Designing a nanobody against a DUF6894 family protein

A tyrosine on a helix, with an aromatic ring for packing and a hydroxyl for hydrogen bonding, sits among charged and nonpolar neighbours in the site considered here. The target is a DUF6894 family protein from Acetobacteraceae, and the binder is a nanobody.

Target sequence: MPKYFFHVHDGRSPPDHRGTDFPDLLAARVEAARYGGELLQAHAQTFWNDDEWTIEVTNETGLTLFTLIFMATDAPTLQYRAPTPPRP

Starting nanobody: QVQLQESGGGLVQAGGSLRLSCAASGSIGKILREGWYRQAPGKLRELVAAIFSSGSTSYADSVKGRFTISRDNAKNTVYLQMNSLKAEDTAVYYCNAEVLDSDILYEYWGQGTQVTVSS

Folding the sequences together gives this model.
Amino acid sequence: MPKYFFHVHDGRSPPDHRGTDFPDLLAARVEAARYGGELLQAHAQTFWNDDEWTIEVTNETGLTLFTLIFMATDAPTLQYRAPTPPRP
Amino acid sequence: QVQLQESGGGLVQAGGSLRLSCAASGSIGKILREGWYRQAPGKLRELVAAIFSSGSTSYADSVKGRFTISRDNAKNTVYLQMNSLKAEDTAVYYCNAEVLDSDILYEYWGQGTQVTVSS
């Protein structure tokens, strides 16, 4: 049975050394969505303080199979900041 | 902070059964994933079974159909029912938990319980 590694990239989580066996990619995708939803729910108070975070799912060799991306953007009127020089 | 305590190991004859328990105690945050690992002398530690907070389970091919992982949320305890035991199941069995507490994902290990299968 294929082994899948769920790496949380939030600036503070260690890589997944353990892995979990699933019968196929679809099963891994479903569980990744549930796992990500639980992380999002637990972090609701701090979610808006952070940049995006992701769950990268790899196989045993470290090949990325898929990535869940968690981010939010405000409308331009809420995102206003002091002017910064544009990059060339 | 979480402490994991395994119990239920011991000596059993081939074809027999054992039930391992892993009780979690302390300041328990949200447990996202729990698992049983085993390590035989001279071998790498391997995943045996895992259970997600969703209830989804996963098993190593070598134990599928013989072992069952389950969780009692009221007791914060995870079980491994091991049936049709074979000599190759002899190992130290470790409980592992992935716990989310205060926005930090922690990994905890138990101290292990010995399972010995004799013919």

All structures and binding outcomes here are computed, so experiments might tell a different story. Residues are numbered sequentially along each chain, not by an antibody scheme. Every edit is made in the nanobody, whose binding loops are CDR1, CDR2 and CDR3. Each candidate is built on the best design so far, initially the starting design.

1. Q: Would asparagine in place of Leu105 in CDR3 be predicted to weaken binding? A: Yes, it would. Neither this candidate nor the starting design can be placed reliably on the target, so contacts cannot explain the difference. Leu105 stays.

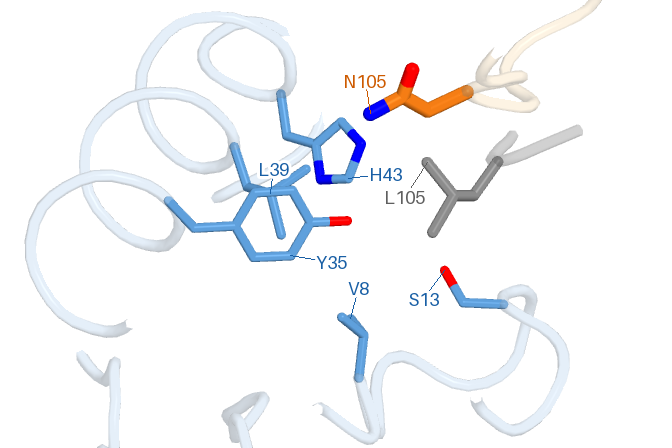
Asparagine (orange) in place of Leu105 (gray), with target Val8, Ser13, Tyr35, Leu39 and His43 in blue. Each close-up shows one of several predicted models, with close polar atoms joined by dashes; some don't hold up in repeat predictions, and the text doesn't count them.

2. Q: What is the predicted binding outcome of methionine in place of Leu32 in CDR1 and threonine in place of Ile104 in CDR3? A: An improvement, and both edits carry forward. A credible complex now emerges, with the flexible, nonpolar Met32 resting against target helix residues Tyr35, Glu38 and Leu39. Thr104 only grazes target Arg12 and His43. Either edit could be responsible.

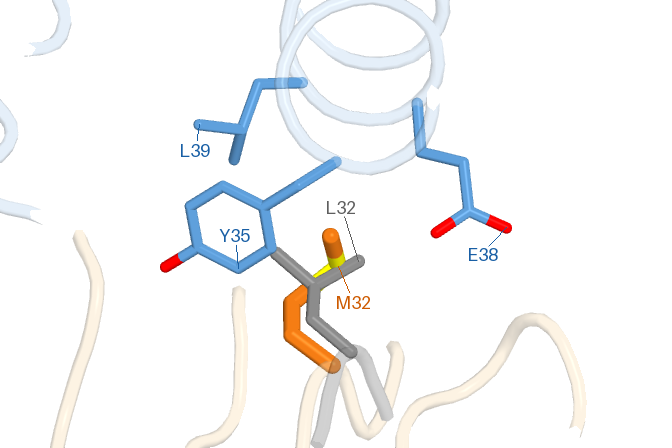
Methionine in place of Leu32, with target Tyr35, Glu38 and Leu39.

3. Q: How does a candidate with proline in place of Lys30 in CDR1, plus serine in place of Glu98 and leucine in place of Glu107 in CDR3, stack up on predicted binding? A: Far behind the best design so far, and it is dropped. Previously, Lys30 lay against target Glu38, and both glutamates formed salt bridges with target Arg18. The candidate has no dependable placement, perhaps because those charge pairs are gone, though proline could also distort CDR1.

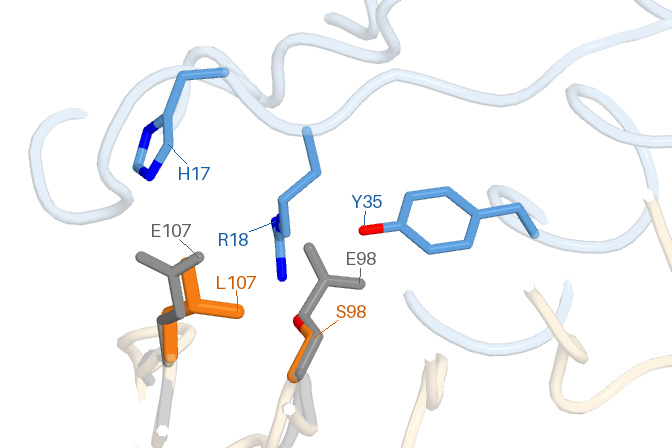
Serine in place of Glu98 and leucine in place of Glu107, overlaid on the earlier pose, with target His17, Arg18 and Tyr35.

4. Q: With only leucine in place of Glu98, how does the nanobody compare with the best design so far? A: It is predicted to bind far worse, so Glu98 stays. Leucine can supply neither the salt bridge to target Arg18 nor the hydrogen bond to target Tyr35, and no convincing complex forms. This suggests that the site needs a carboxylate reaching both.

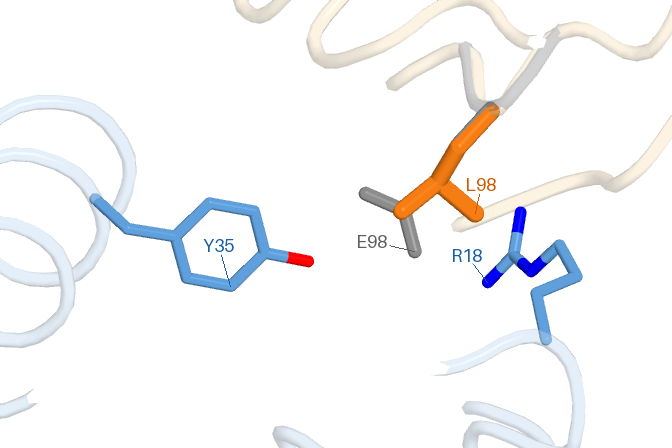
Leucine in place of Glu98, overlaid on the earlier pose, with target Arg18 and Tyr35.

5. Q: In CDR2, are leucine in place of Phe52, tyrosine in place of Ser54 and phenylalanine in place of Tyr59 together positive, negative or null for predicted affinity? A: Strongly negative, and none is kept. Before the edits, Phe52 nestles among target Phe6, Thr20, Phe22, Glu31 and Tyr35, Ser54 hydrogen-bonds to target Glu31, and Tyr59 makes little contact. Afterwards, the nanobody's position is uncertain. Losing the ring at 52 and adding bulk at 54 are both plausible causes.

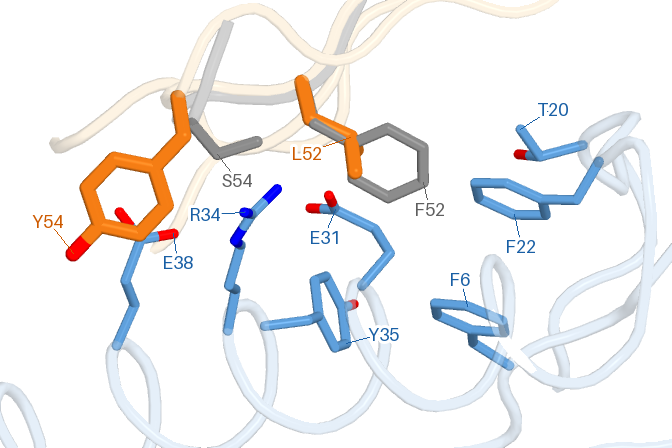
Leucine in place of Phe52 and tyrosine in place of Ser54, overlaid on the earlier pose, with target Phe6, Phe22, Glu31 and Tyr35.

6. Q: Would threonine in place of Ser56 in CDR2 be expected to weaken binding? A: No, predicted binding improves, and Thr56 carries forward. It keeps serine's hydrogen bonds to target Glu31 and Arg34 and adds packing against Glu31. The extra methyl group probably improves the fit, although nanobody Asn96 loses its hydrogen bond to target Arg18.

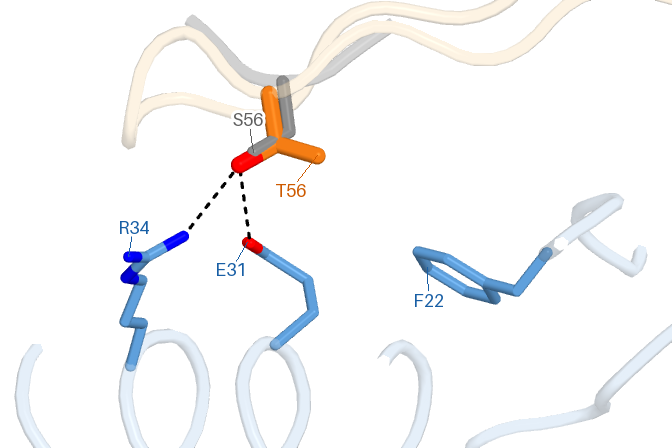
Threonine in place of Ser56, with target Phe22, Glu31 and Arg34.

7. Q: What is the predicted binding outcome of tyrosine in place of Asp101, aspartate in place of Ser102 and glycine in place of Asp103, all in CDR3? A: No meaningful shift, so the candidate is set aside. Positions 101 and 102 make no lasting contact before or after. Gly103 keeps the backbone hydrogen bond to target Arg12 but gives up packing and hydrogen bonding with target His43. Nanobody Asn96 regains its bond to target Arg18, possibly compensating.

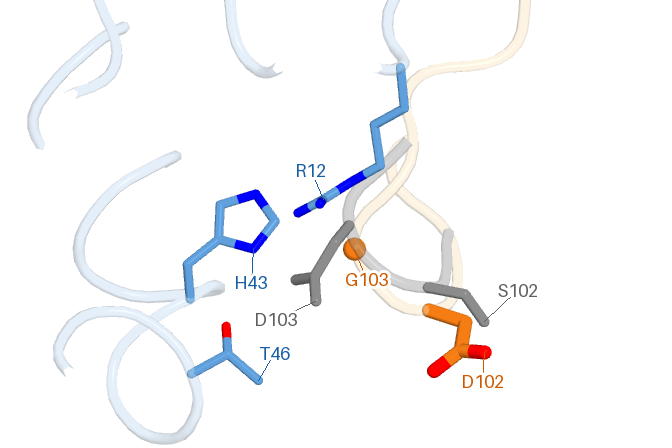
Glycine in place of Asp103 and aspartate in place of Ser102, with target Arg12, His43 and Thr46.

8. Q: Where does a candidate with lysine in place of Ser53 in CDR2, plus threonine in place of Leu100 and glycine in place of Asp103 in CDR3, stand on predicted binding? A: Ahead of the best design so far, and all three edits carry forward. Lys53 leans against target Glu38, where serine made a hydrogen bond. Thr100 keeps leucine's contact with target Leu39 but not His43, and Gly103 trades aspartate's bonds for glancing contacts. Meanwhile, nanobody Lys30 gains a salt bridge to target Glu38 and hydrogen bonds to that residue's backbone and to target Gln41. Positive charge around Glu38 may explain the gain, but no edit can be singled out.

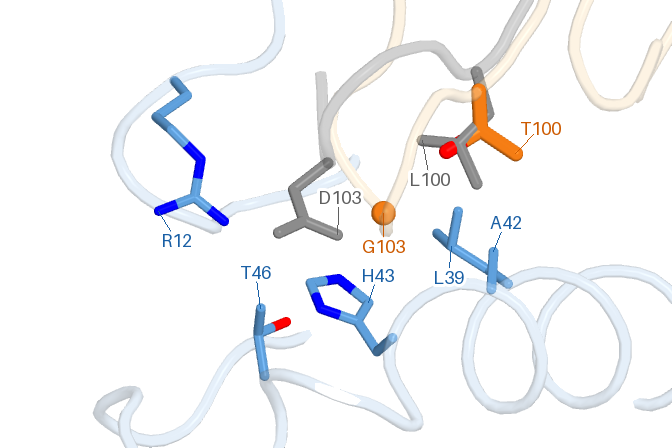
Glycine in place of Asp103 and threonine in place of Leu100, with target Arg12, Leu39 and His43.

9. Q: With isoleucine back in place of Thr104, how does the nanobody compare with the best design so far? A: It is predicted to bind far worse, so Thr104 stays. Threonine hydrogen-bonds to target Arg12, whereas isoleucine merely brushes target Arg12 and His43. Nanobody Leu105 also loses its backbone bond to target Ser13, and new hydrogen bonds from nanobody Thr100 and Gly103 do not compensate. The hydroxyl probably helps seat this stretch of CDR3.

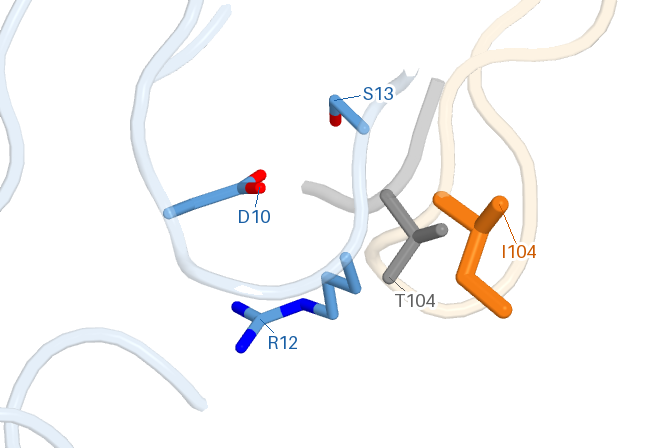
Isoleucine in place of Thr104, with target Asp10, Arg12 and Ser13.

10. Q: Is histidine in place of Tyr59 positive, negative or null for predicted affinity? A: Null, most likely, and the candidate is not adopted. Either ring only skims target Asp21, suggesting that this CDR2 position contributes little.

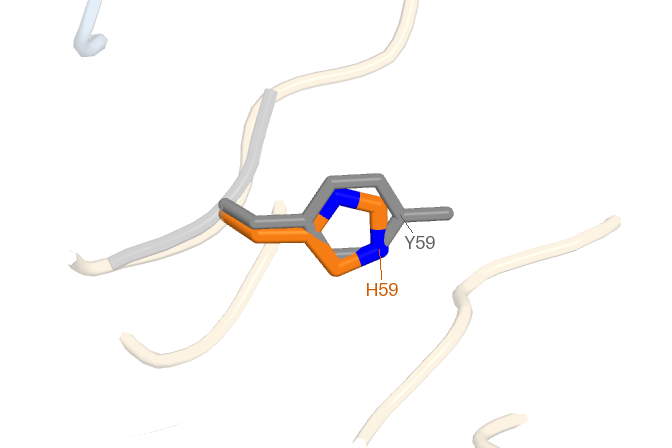
Histidine in place of Tyr59, with no target residue close enough to draw.

11. Q: Would tyrosine in place of Phe52, isoleucine in place of Thr56 and tyrosine in place of Ser58 be predicted to weaken binding? A: Yes, greatly, and these CDR2 edits are discarded. No reliable arrangement replaces the one in which Phe52 meets the target's aromatic patch, Thr56 bonds to target Glu31 and Arg34, and Ser58 bonds to the backbone of target Asp21. Crowding by either tyrosine, or loss of the hydroxyl at 56, could be the cause.

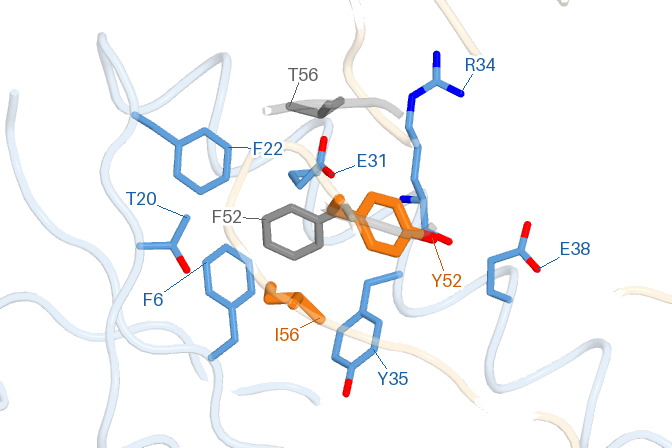
Tyrosine in place of Phe52 and isoleucine in place of Thr56, with target Phe6, Phe22, Glu31, Arg34 and Tyr35.

12. Q: What is the predicted binding outcome of isoleucine in place of Asn96 and alanine in place of Ser102, both in CDR3? A: A reduction, so neither is kept. Ile96 presses against target Arg18, which asparagine only grazes, while nanobody Glu98 loses its packing there. Ala102 loses serine's faint contacts with target Ala42, His43 and Thr46. A nonpolar neighbour may disturb the arginine's fit, although the two edits cannot be separated.

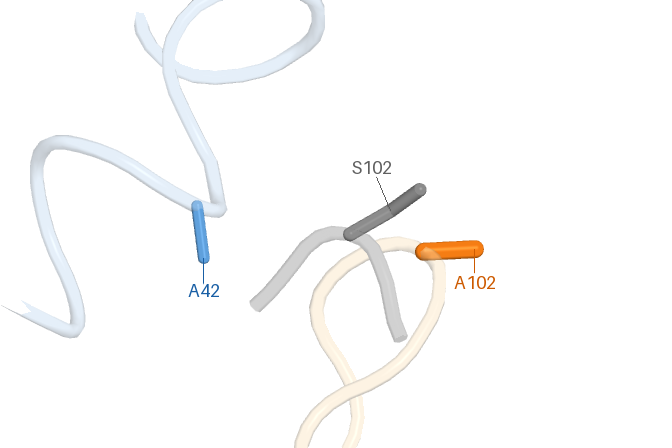
Alanine in place of Ser102, with target Ala42.

13. Q: How does a candidate with arginine in place of Lys30, leucine in place of Phe52 and glutamate in place of Ser58 stack up on predicted binding? A: Far behind the best design so far, and it is dropped. It has no trustworthy placement. The edits alter the residues that held target Glu38 and Gln41, the aromatic patch and the backbone of target Asp21. Leucine at 52 is again a suspect, but glutamate at 58 might also repel that aspartate.

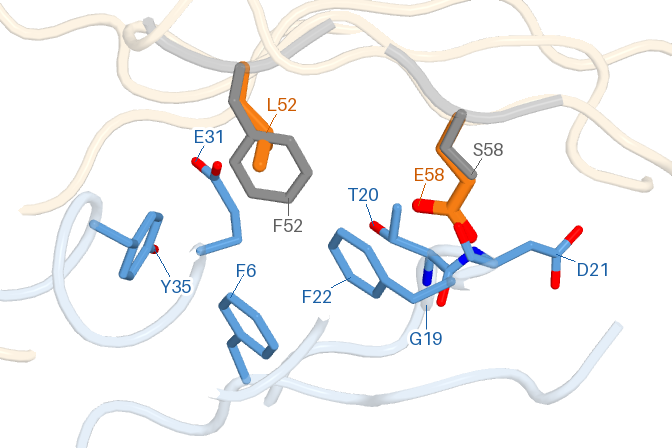
Leucine in place of Phe52 and glutamate in place of Ser58, overlaid on the earlier pose, with target Phe6, Asp21, Phe22 and Tyr35.

14. Q: With aspartate in place of Glu98, aspartate in place of Ser102 and isoleucine in place of Thr104, how does the nanobody compare with the best design so far? A: It is predicted to bind far worse, and nothing carries forward. The shorter Asp98 retains the salt bridge to target Arg18 but loses contact with target Tyr35. Asp102 loses serine's light contacts, and Ile104 lies against target Arg12 without threonine's hydrogen bond. Since Ile104 alone is very costly, the shorter acid's share of the loss is unclear.

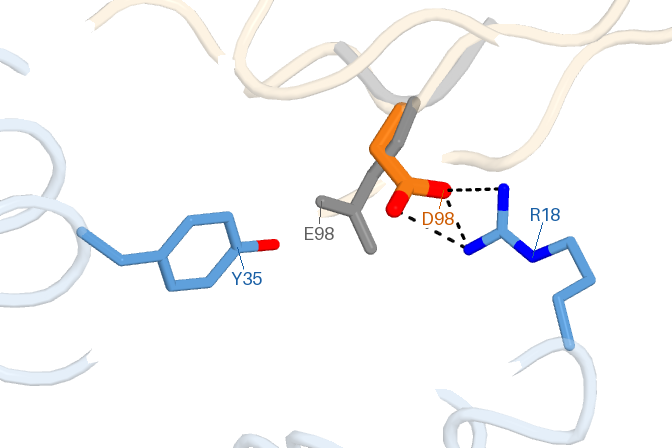
Aspartate in place of Glu98, with target Arg18 and Tyr35.

15. Q: Are histidine in place of Tyr59, tyrosine in place of Asp101 and aspartate in place of Ser102 together positive, negative or null for predicted affinity? A: Positive, most likely, and all three carry forward. His59 and Asp102 keep their predecessors' marginal contacts, while Tyr101 just reaches target Ala42, where aspartate had no stable partner. Nanobody Thr104 gains packing against target Arg12. These small changes do not clearly explain the improvement.

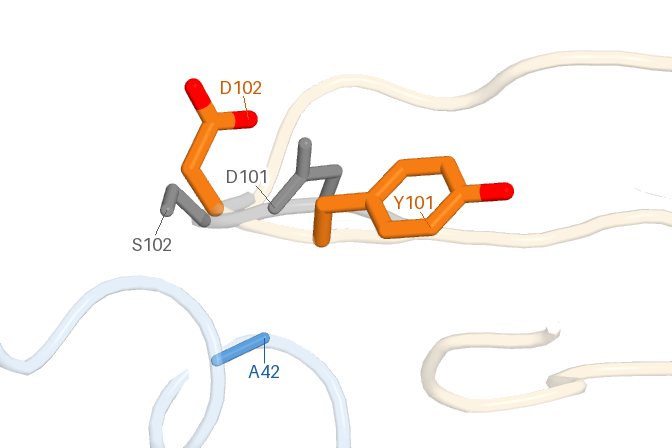
Aspartate in place of Ser102 and tyrosine in place of Asp101, with target Ala42.

16. Q: Would methionine in place of Gly103, histidine in place of Thr104 and threonine in place of Leu105 be expected to weaken binding? A: Yes, by a large margin, so none is kept. Met103 engages target His43 and Trp53, His104 shifts the hydrogen bond from target Arg12 to Asp10, and Thr105 loses leucine's packing against target Ser13. Elsewhere, nanobody Lys30 loses its bonds to target Glu38 and Gln41. The new CDR3 contacts may come at the expense of CDR1's fit.

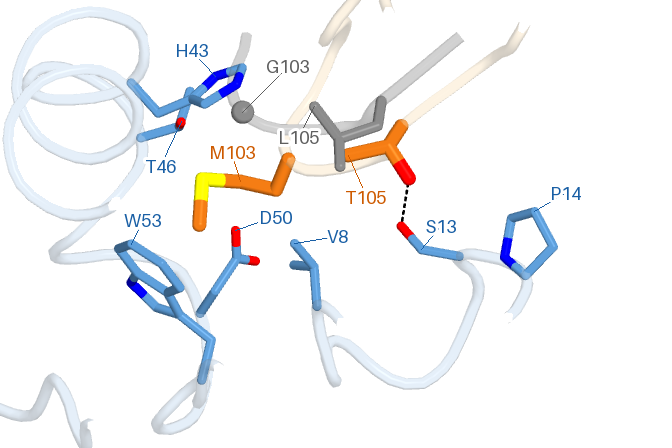
Threonine in place of Leu105 and methionine in place of Gly103, with target Val8, Ser13, His43 and Trp53.

17. Q: What is the predicted binding outcome of glutamate in place of Ser54 in CDR2? A: A large reduction, so Ser54 stays. Serine hydrogen-bonds to target Glu31 and rests against target Arg34, whereas glutamate retains only a faint contact with the arginine. Nanobody Asp61 also comes close to the like-charged target Asp21, and nanobody Glu107 loses packing against target Arg18. Position 54 probably suits a small hydrogen-bond donor, and an acid may additionally repel Glu31.

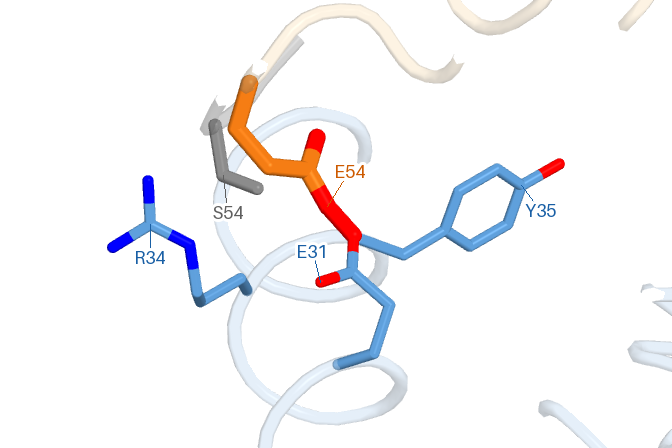
Glutamate in place of Ser54, with target Glu31, Arg34 and Tyr35.

The best design overall is candidate 15, predicted to bind far better than the start and with a confidently modelled interface. Its retained edits are Met32, Lys53, Thr56, His59, Thr100, Tyr101, Asp102, Gly103 and Thr104.

Final nanobody: QVQLQESGGGLVQAGGSLRLSCAASGSIGKIMREGWYRQAPGKLRELVAAIFKSGTTSHADSVKGRFTISRDNAKNTVYLQMNSLKAEDTAVYYCNAEVTYDGTLYEYWGQGTQVTVSS

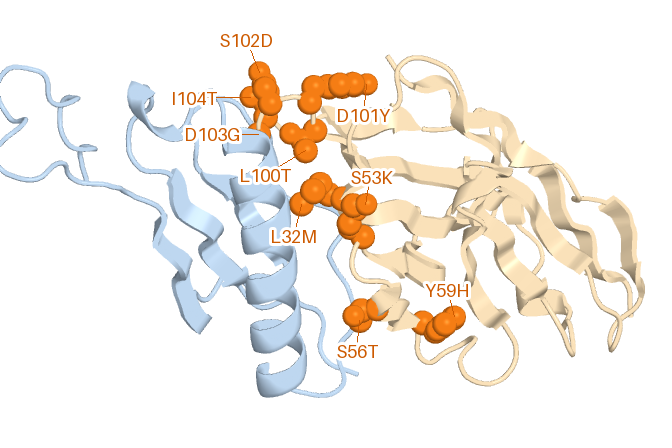
The final complex, with the target pale blue, the nanobody pale orange and side chains that differ from the start as orange spheres.

Against this target, the predictions favor glutamate at nanobody position 98, reaching both target Arg18 and Tyr35. They also favor small hydroxyl-bearing side chains: serine at 54 and threonine at 56 for target Glu31 and Arg34, and threonine at 104 for target Arg12. Single edits support each of these preferences.

Combined edits and modelled contacts give less direct support to the rest. They favor phenylalanine at 52 against the target's aromatic patch, methionine at 32 against its helix and lysines at 30 and 53 near its Glu38. Serine at 58 suits the backbone of target Asp21, leucine at 105 covers target Val8, and glutamate at 107 pairs with target Arg18. The predictions argue against stripping the acids from around that arginine, putting an acid beside target Glu31, swapping the small hydrogen-bonding residues for bulky or nonpolar ones, and adding CDR3 contacts at the cost of those made by nanobody Lys30.